The starting design is a 73-residue minibinder that lays two helices across the strands and neighbouring loops of its target, a carboxypeptidase regulatory-like domain-containing protein from unclassified Roseateles. All structures and binding effects here are computed predictions, not experimental findings.

Target sequence: MRQNAAILALALMPMTVHAKCGELTYLLEGQIEDRSGRPAAGALVGASWMEGGQPAGPAIAVADRAGRYRLSVQFRPNDDMPLQGEACADRLDRVGVVAYLGRQRSTPIQVSISGIRQQLPKLRIDGASVSP

Starting binder sequence: DDDDKFFKLAQIVAKKKQDIQQKLYRKLSKYANKNGNPIEIFEIFMEVINDKFNKLEEKYTELPDDDDDDDDD

Co-folded model of the target and the binder:
């Protein structure tokens, strides 16, 4: 019965080939310390990244009593591909991360991402936030 | 035990408006790509989010303990 679907399949194939890429969930973990090197319990952590040349985020987390946090980054691969049949090969490459504890913050860092689950460099709360 | 409730509540509050904040951040960043620096927009956005988070923390620590009458002496 699908033999005469060649005409209908041509009409439907562009939609199948052009299906949107699914989101990828990255789990990024790390630890925050205060200026004294103690766990920064309750610190607010934010991350930003790029999707198709556009900024994305922020992803938000709060550090636990041990100063540990987990960021869940929902990354949307770029699906602006040439013509047809393109794999969704785009991946999260880098994230910018900053942490706050009260009115203080860390120096923002940029981190290269190489896996779906990754440990980020330790952050230290070392400056005043620039709050208006 | 009360510390555990606070940290869980803080995480819920931090995530409660996250989809709205992400939509707004994406719109502001699109305009900034035309006219400005998107990295500055991220830092400004995080400063605003942190200020609201701190105000919510102060509000929760300011409330009397509902089940707990000991003063903190």
């Amino acid at each position: 019965m699908r033999q005469n679907a060649a005409i209908l399949a041509l009409a439907l194939m562009p939609m199948t080939v052009h299906a949107k890429c699914g989101e990828l969930t990255y789990l990024l973990e790390g630890q925050i310390e205060d200026r004294s090197g103690r766990p920064a319990a309750g610190a607010l952590v934010g991350a930003s990244w790029m999707e198709g040349g556009q900024p994305a985020g922020p992803a938000i987390a709060v550090a636990d009593r041990a100063g540990r946090y987990r960021l869940s980054v929902q990354f949307r691969p770029n699906d602006d591909m040439p013509l047809q049949g393109e794999a969704c090969a785009d991946r999260l490459d880098r994230v910018g991360v900053v942490a706050y504890l009260g009115r203080q913050r860390s120096t923002p860092i940029q981190v290269s991402i190489s896996g779906i689950r990754q440990q980020l460099p330790k952050l230290r709360i070392d400056g005043a936030s620039v709050s208006p | 035990d009360d510390d555990d409730k606070f940290f869980k509540l803080a995480q819920i509050v931090a995530k409660k408006k996250q989809d709205i904040q992400q939509k707004l951040y994406r719109k502001l960043s699109k305009y900034a790509n035309k006219n400005g620096n998107p990295i500055e927009i991220f830092e400004i956005f995080m400063e605003v989010i942190n200020d609201k988070f701190n105000k919510l923390e102060e509000k929760y620590t300011e409330l009397p303990d509902d089940d707990d009458d000991d003063d903190d002496d």

The binder's first helix runs from Phe7, against target Ala41, Gly42 and Arg65, to Tyr25, lying along target Pro55 through Pro58. Its second helix sets Phe42, Met46, Ile49 and Phe53 on a largely nonpolar target surface that includes Leu44, Gly46, Ile60, Val62 and Val98. Alongside, binder Glu43 and Glu47 pair with target Arg105. This design is our first reference, and each round edits the best design so far.

We begin with N50L. Binder Asn50 rests against target Leu44 and Tyr100 and hydrogen bonds to the Gly102 backbone. The predicted effect is to weaken binding, so the reference stands. The variant has no reliable placement on the target. Leucine is similar in size but cannot make that hydrogen bond, which suggests the amide matters.

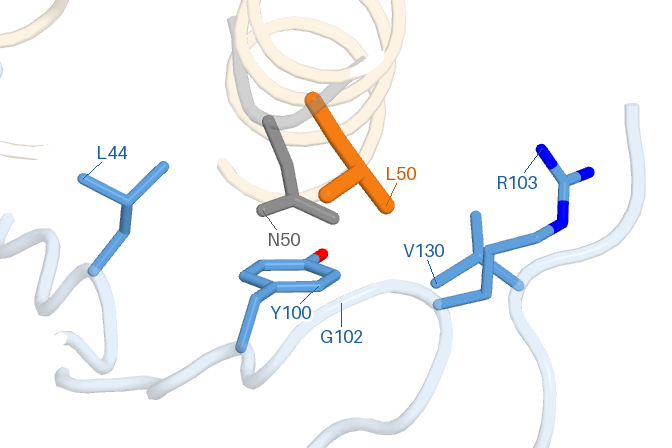
N50L, with the old side chain gray, the new one orange, and target residues including Leu44, Tyr100 and Gly102 blue. Throughout, dashed lines are the polar contacts of just the one model drawn; the text follows the consensus of the predictions, so the two can differ.

Q11L replaces a binder glutamine that touches target Val62 and hydrogen bonds to its backbone. It leaves an about equally good binder in the prediction and is not kept. Leucine still touches Val62, and binder Asp1 gains a salt bridge to target Arg65, perhaps offsetting the lost bond.

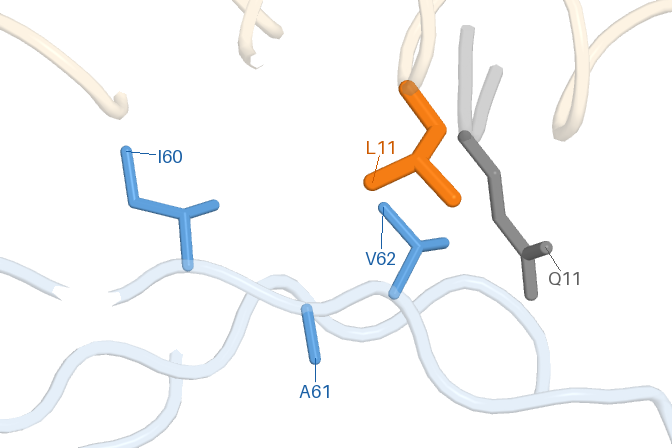
Q11L beside target Ile60, Ala61 and Val62.

F53Y adds a hydroxyl to the binder ring lying on target Leu44 and Val62. If it is made, the binder is expected to bind about equally well, so the reference is unchanged. Tyrosine keeps both contacts and bonds to the target Gly42 backbone, but binder Gln11 and Gln22 lose their bonds to the target backbone, possibly an even trade.

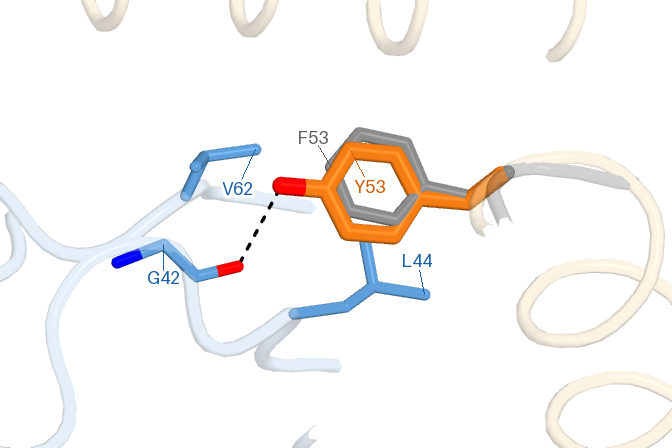
F53Y with target Gly42, Leu44 and Val62.

F42W+M46S changes the middle of the interface. Both original residues cover target Gly46, Pro58 and Val98, with Phe42 also reaching Ala47 and Ser48, and Met46 reaching Ile60 and Tyr100. The pair weakens predicted binding and is dropped. No dependable bound arrangement emerges. Tryptophan may crowd the surface, or serine may leave it uncovered, and this round cannot separate the two.

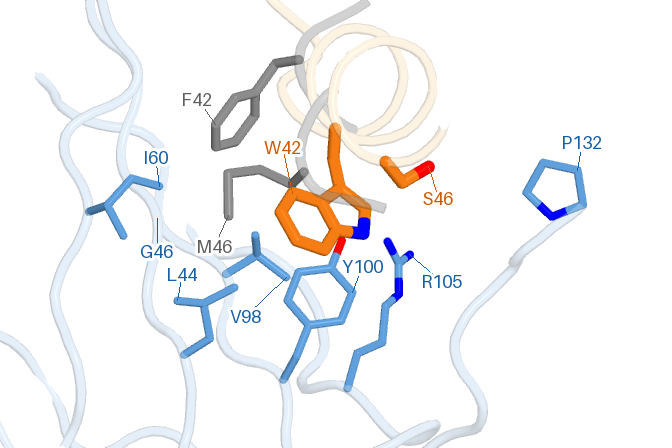
F42W+M46S laid onto the earlier pose, with target Gly46, Ile60, Val98 and Tyr100.

E43I removes the binder glutamate that pairs with target Arg105 and touches Pro108. What it does to modelled binding is strengthen it, and the variant becomes the reference. Ile43 contacts target Val98 as well as Pro108, so a branched hydrocarbon probably suits this nonpolar patch better than a charge does.

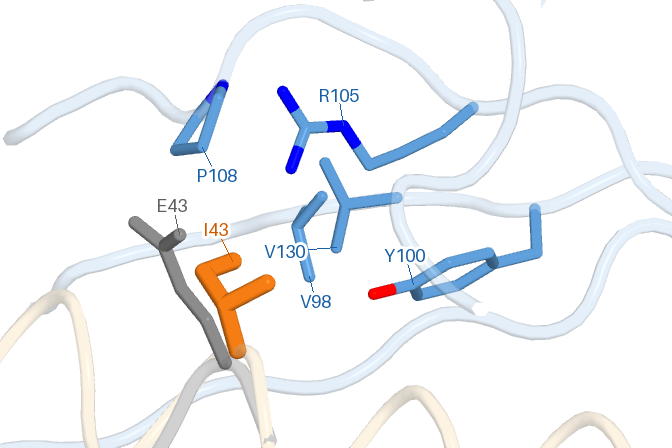
E43I among target Val98, Tyr100, Arg105 and Pro108.

F7Y alters the binder ring against target Ala41, Gly42 and Arg65. The result is predicted to be about as good a binder, and Phe7 stays. Tyrosine touches the same residues, its hydroxyl apparently adding little.

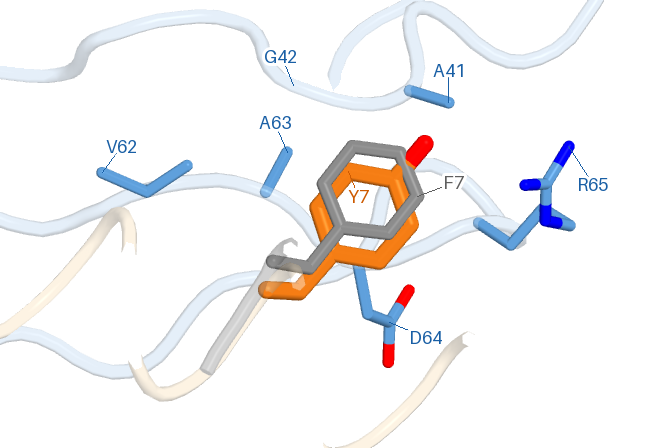
F7Y near target Ala41, Gly42 and Arg65.

R26P takes away the binder's salt bridge to target Glu51. With this edit, the design is expected to bind about as well, and it is not carried forward. Proline makes no lasting target contact. Binder Phe6 and Lys17 gain contacts while Asp3, Asp4 and Phe7 lose some, so the first helix seems to adjust.

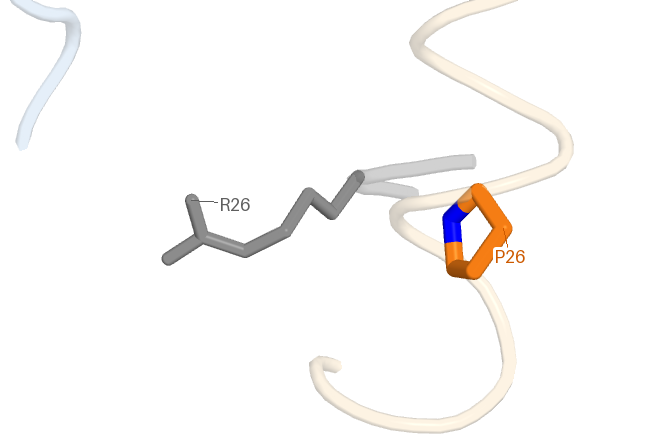
R26P, with the old binder laid onto the new pose and no target residue near enough to draw.

F7T swaps the binder ring on target Ala41, Gly42 and Arg65 for a small polar side chain. It has essentially no effect on computed binding, and the reference holds. Thr7 has no steady partner and the binder shifts, suggesting that the ring is dispensable in this background.

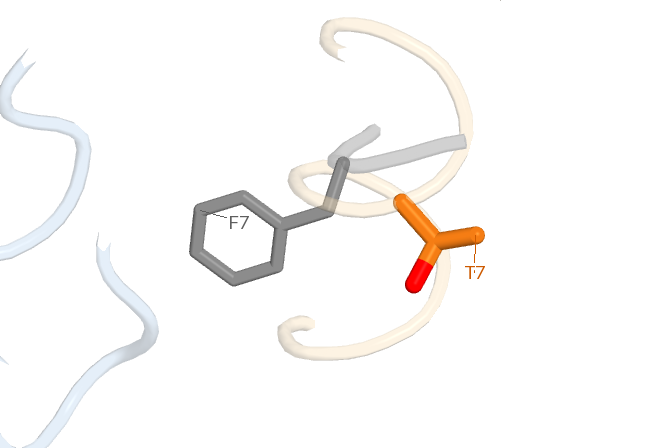
F7T, with the old binder laid onto the new pose and no target residue in drawing range.

Q11N shortens binder Gln11, which in the current reference touches target Val62 without a hydrogen bond. Its predicted effect is to strengthen binding, and it is kept. Asn11 bonds to the Val62 backbone, while binder Phe7, Ala10 and Gln18 gain contacts with target Asp64, Val62 and Ile60, respectively. Since leucine gained nothing here, the benefit may come from a shorter amide that bonds while letting the helix settle closer.

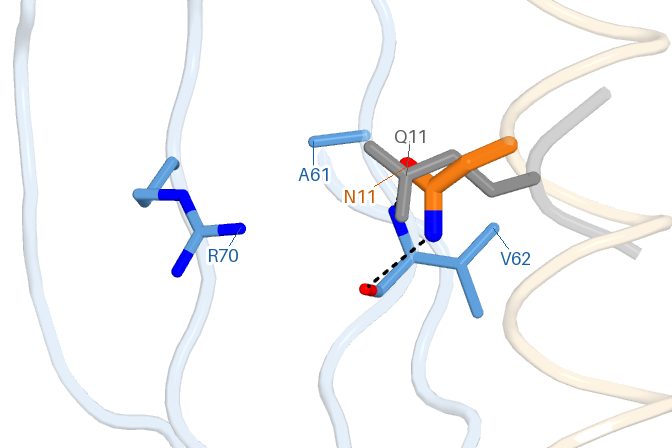
Q11N with target Ala61, Val62 and Arg70.

D3R+F42W+M46L+I49L edits both helices. Binder Asp3 pairs with target Arg65, Phe42 and Met46 cover the strands around target Gly46 and Val98, and Ile49 meets target Ile60. The combination leaves a far weaker binder in the prediction and is discarded. It has no trustworthy pose. Charge repulsion and a poorly fitting core are both plausible, and although F42W has now appeared in two losing variants, neither isolates it.

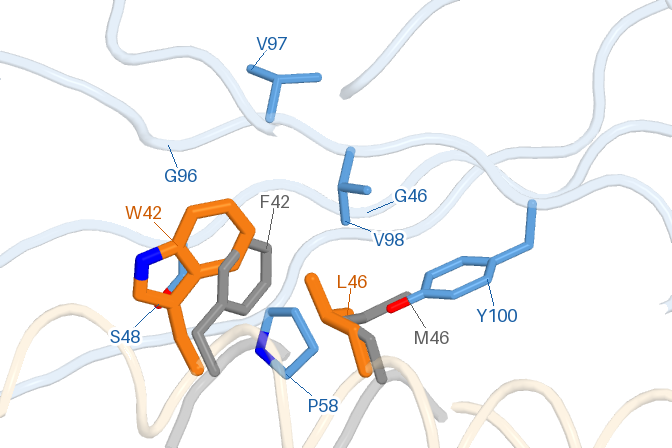
F42W+M46L with target Gly46, Ser48, Pro58, Val98 and Tyr100.

F45M replaces the binder ring resting on target Pro58. If it is made, the design is expected to bind worse, so Phe45 remains. Methionine still reaches Pro58, but binder Asn11 loses its hold on target Val62, and Phe7 leaves target Arg65. The rigid ring may help position the helices for those distant contacts.

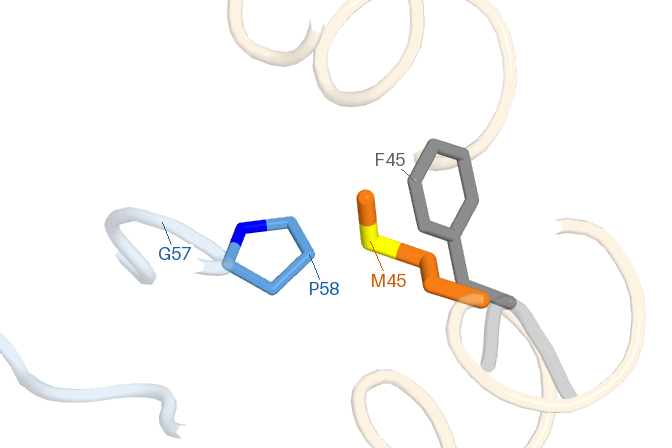
F45M beside target Gly57 and Pro58.

A14L enlarges a binder alanine that only grazes target Ile60. It improves predicted binding and joins the reference. Leu14 sits against Ile60, and filling that nonpolar gap probably outweighs losing the contacts made by binder Ala10 and Gln18.

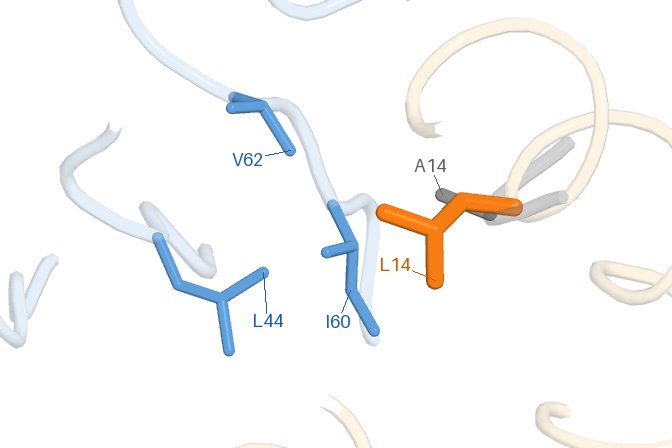
A14L with target Leu44, Ile60 and Val62.

Next door, K15M changes a binder lysine at the fringe of target Ser72 and Gln74. What this does to computed binding is weaken it, and Lys15 is retained. Methionine merely brushes target Ile60. Such marginal contacts do not explain the loss.

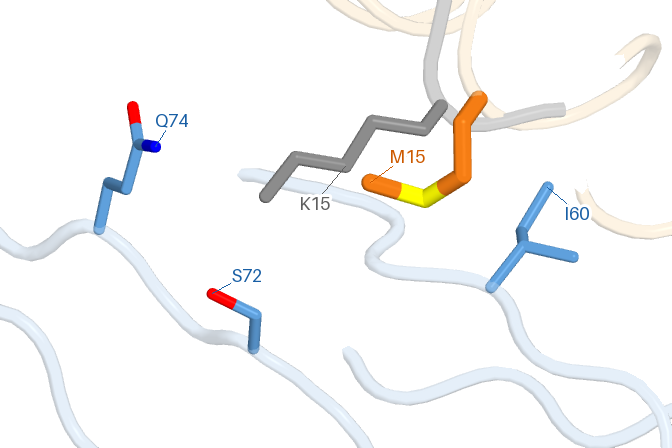
K15M near target Ile60, Ser72 and Gln74.

Y25A removes the binder ring lying along target Pro55, Ala56, Gly57 and Pro58. It leaves a much weaker predicted binder and is rejected. Alanine makes no sustained contact, the binder shifts, and its distant Phe7 loses target Ala41, Gly42 and Val62. A broad ring over these small residues and prolines probably anchors the whole helix.

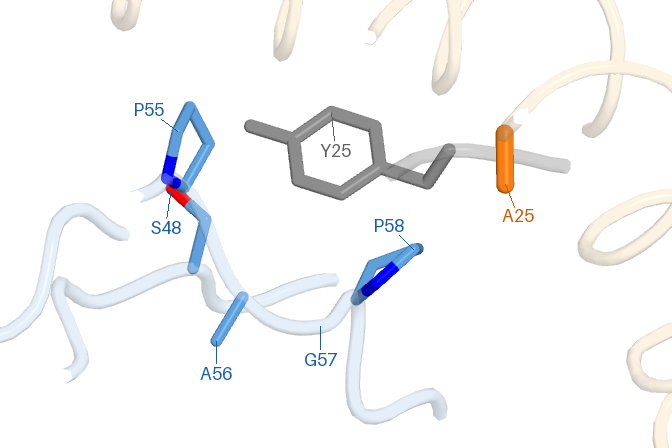
Y25A with target Ser48 and Pro55 through Pro58.

A10R puts a long, charged side chain where binder Ala10 scarcely reaches target Val62. With it, the design is expected to bind far worse, so Ala10 stays. Arginine bonds to the target Gly42 backbone, but binder Phe7 loses its contact with Val62 and Asn11 its hydrogen bond there. The added bulk likely disturbs a close fit.

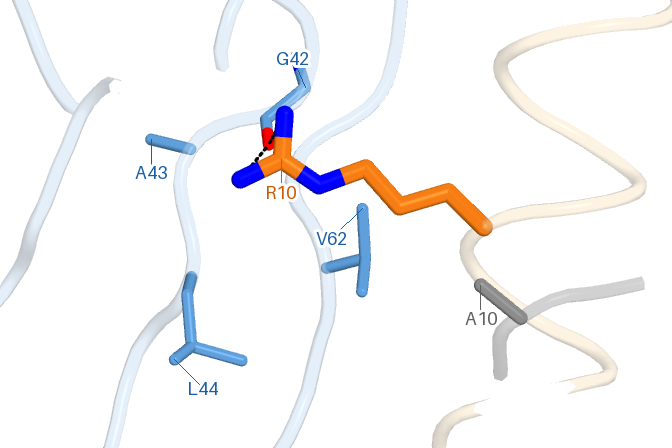
A10R beside target Gly42, Leu44 and Val62.

D2K+E62K reverses two binder charges, neither in steady contact with the target. The pair improves modelled binding, and both edits are carried forward. The lysines find no lasting partner either, so contacts offer no explanation. Reducing the binder's considerable negative charge might help, but that is conjecture.

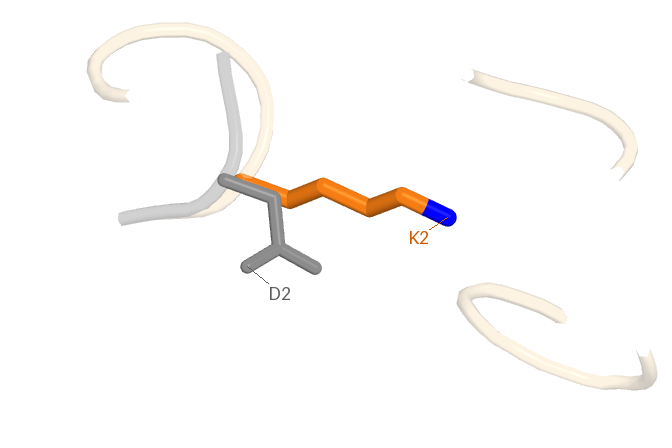
D2K, with no target residue close enough to draw.

R26Y replaces a binder arginine that pairs with target Glu51 but also lies near the like charge of target Arg76. The predicted effect is to leave binding about as it is, and Arg26 stays. Tyrosine leans on target Gln54 instead. Together with the proline result, this suggests the salt bridge brings little net benefit.

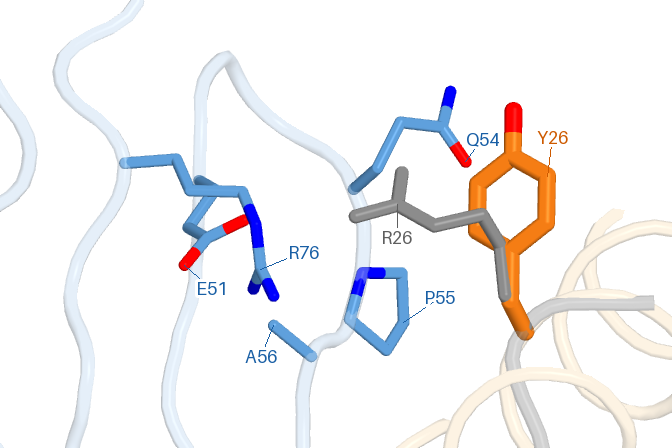
R26Y among target Glu51, Gln54 and Arg76.

In S29H+A32L+E47D+F53Y, binder Ser29 starts on target Pro55, Ala32 has no regular partner, Glu47 lies against target Tyr100 and Val130, and Phe53 covers target Leu44 and Val62. The set yields a stronger predicted binder and becomes the reference. His29 keeps the proline contact and Leu32 stays off the target. Asp47 hydrogen bonds to target Tyr100 and pairs with Arg105, while Tyr53 adds its bond to the target Gly42 backbone. F53Y alone was neutral earlier, which makes Asp47 an attractive explanation, but no single edit can be credited.

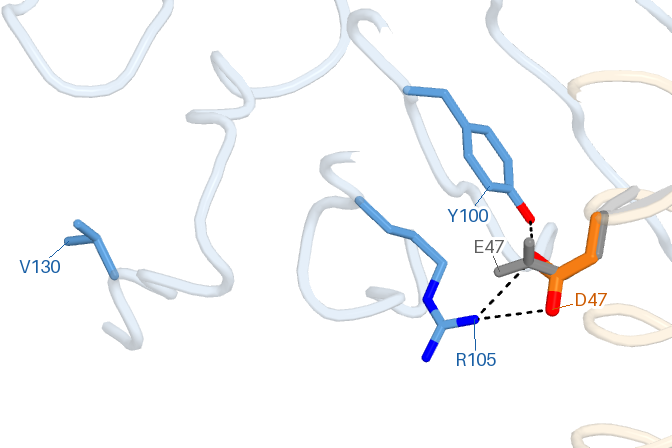
E47D with target Tyr100, Arg105 and Val130.

F7V+Q18S+Y53V+N54H changes two rings and two amides. Binder Phe7 touches target Ala41, Gly42, Val62 and Asp64, and Gln18 skims target Pro58, Ser72 and Gln74. Binder Tyr53 covers target Leu44 and Val62 and bonds to Gly42, while Asn54 bonds to target Gly102. Together the edits greatly weaken predicted binding and are dropped. Val7 retains only target Val62, Ser18 and Val53 have no steady contact, and His54 hardly reaches Gly102. The combined loss of packing and hydrogen bonds is the likely cause.

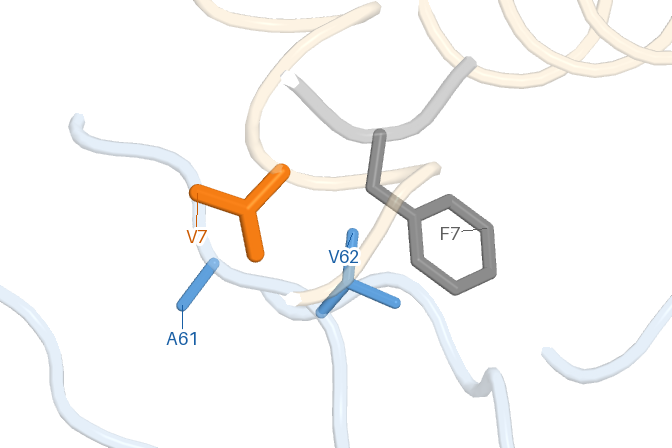
F7V, with the old binder laid onto the new pose, beside target Ala61 and Val62.

The best design overall carries D2K+Q11N+A14L+S29H+A32L+E43I+E47D+F53Y+E62K. It is predicted to bind far better than the start, with a confidently modelled interface.

Final binder sequence: DKDDKFFKLANIVLKKKQDIQQKLYRKLHKYLNKNGNPIEIFIIFMDVINDKYNKLEEKYTKLPDDDDDDDDD

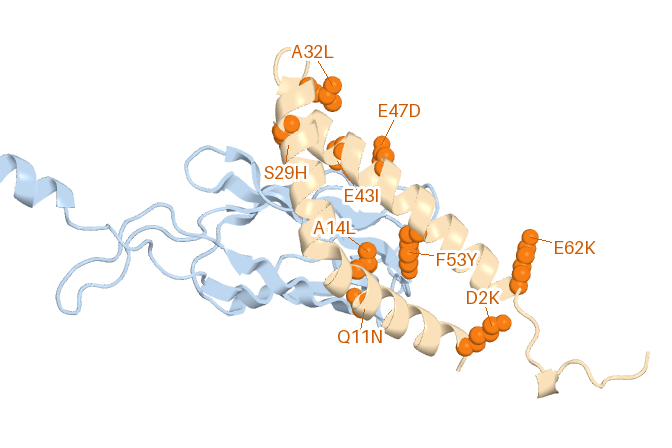
The final complex, with the target pale blue, the binder pale orange and side chains that differ from the start as orange spheres.

The predictions favor a binder that covers the target's exposed strands with well-fitted nonpolar side chains: Phe42 and Met46 around target Gly46 and Val98, Leu14 and Ile49 on target Ile60, and Ile43 between target Val98 and Pro108. They also favor rings at binder positions 25 and 45, against target Pro58 and its surroundings.

Around that core, the preferred binder residues are polar ones that reach the target backbone: Asn11 to Val62, and Asn50 and Asn54 to Gly102. Binder Asp47, facing target Tyr100 and Arg105, and Tyr53 belong to a favored combination, as do the lysines at 2 and 62, though their individual worth is unresolved. Binder positions 7 and 26 tolerate the single edits tried.

The predictions argue against trimming binder Tyr25 to alanine, putting arginine at 10, using methionine at 15 or 45, replacing the amide at 50 with leucine, or combining tryptophan at 42 with the tested replacements for Met46.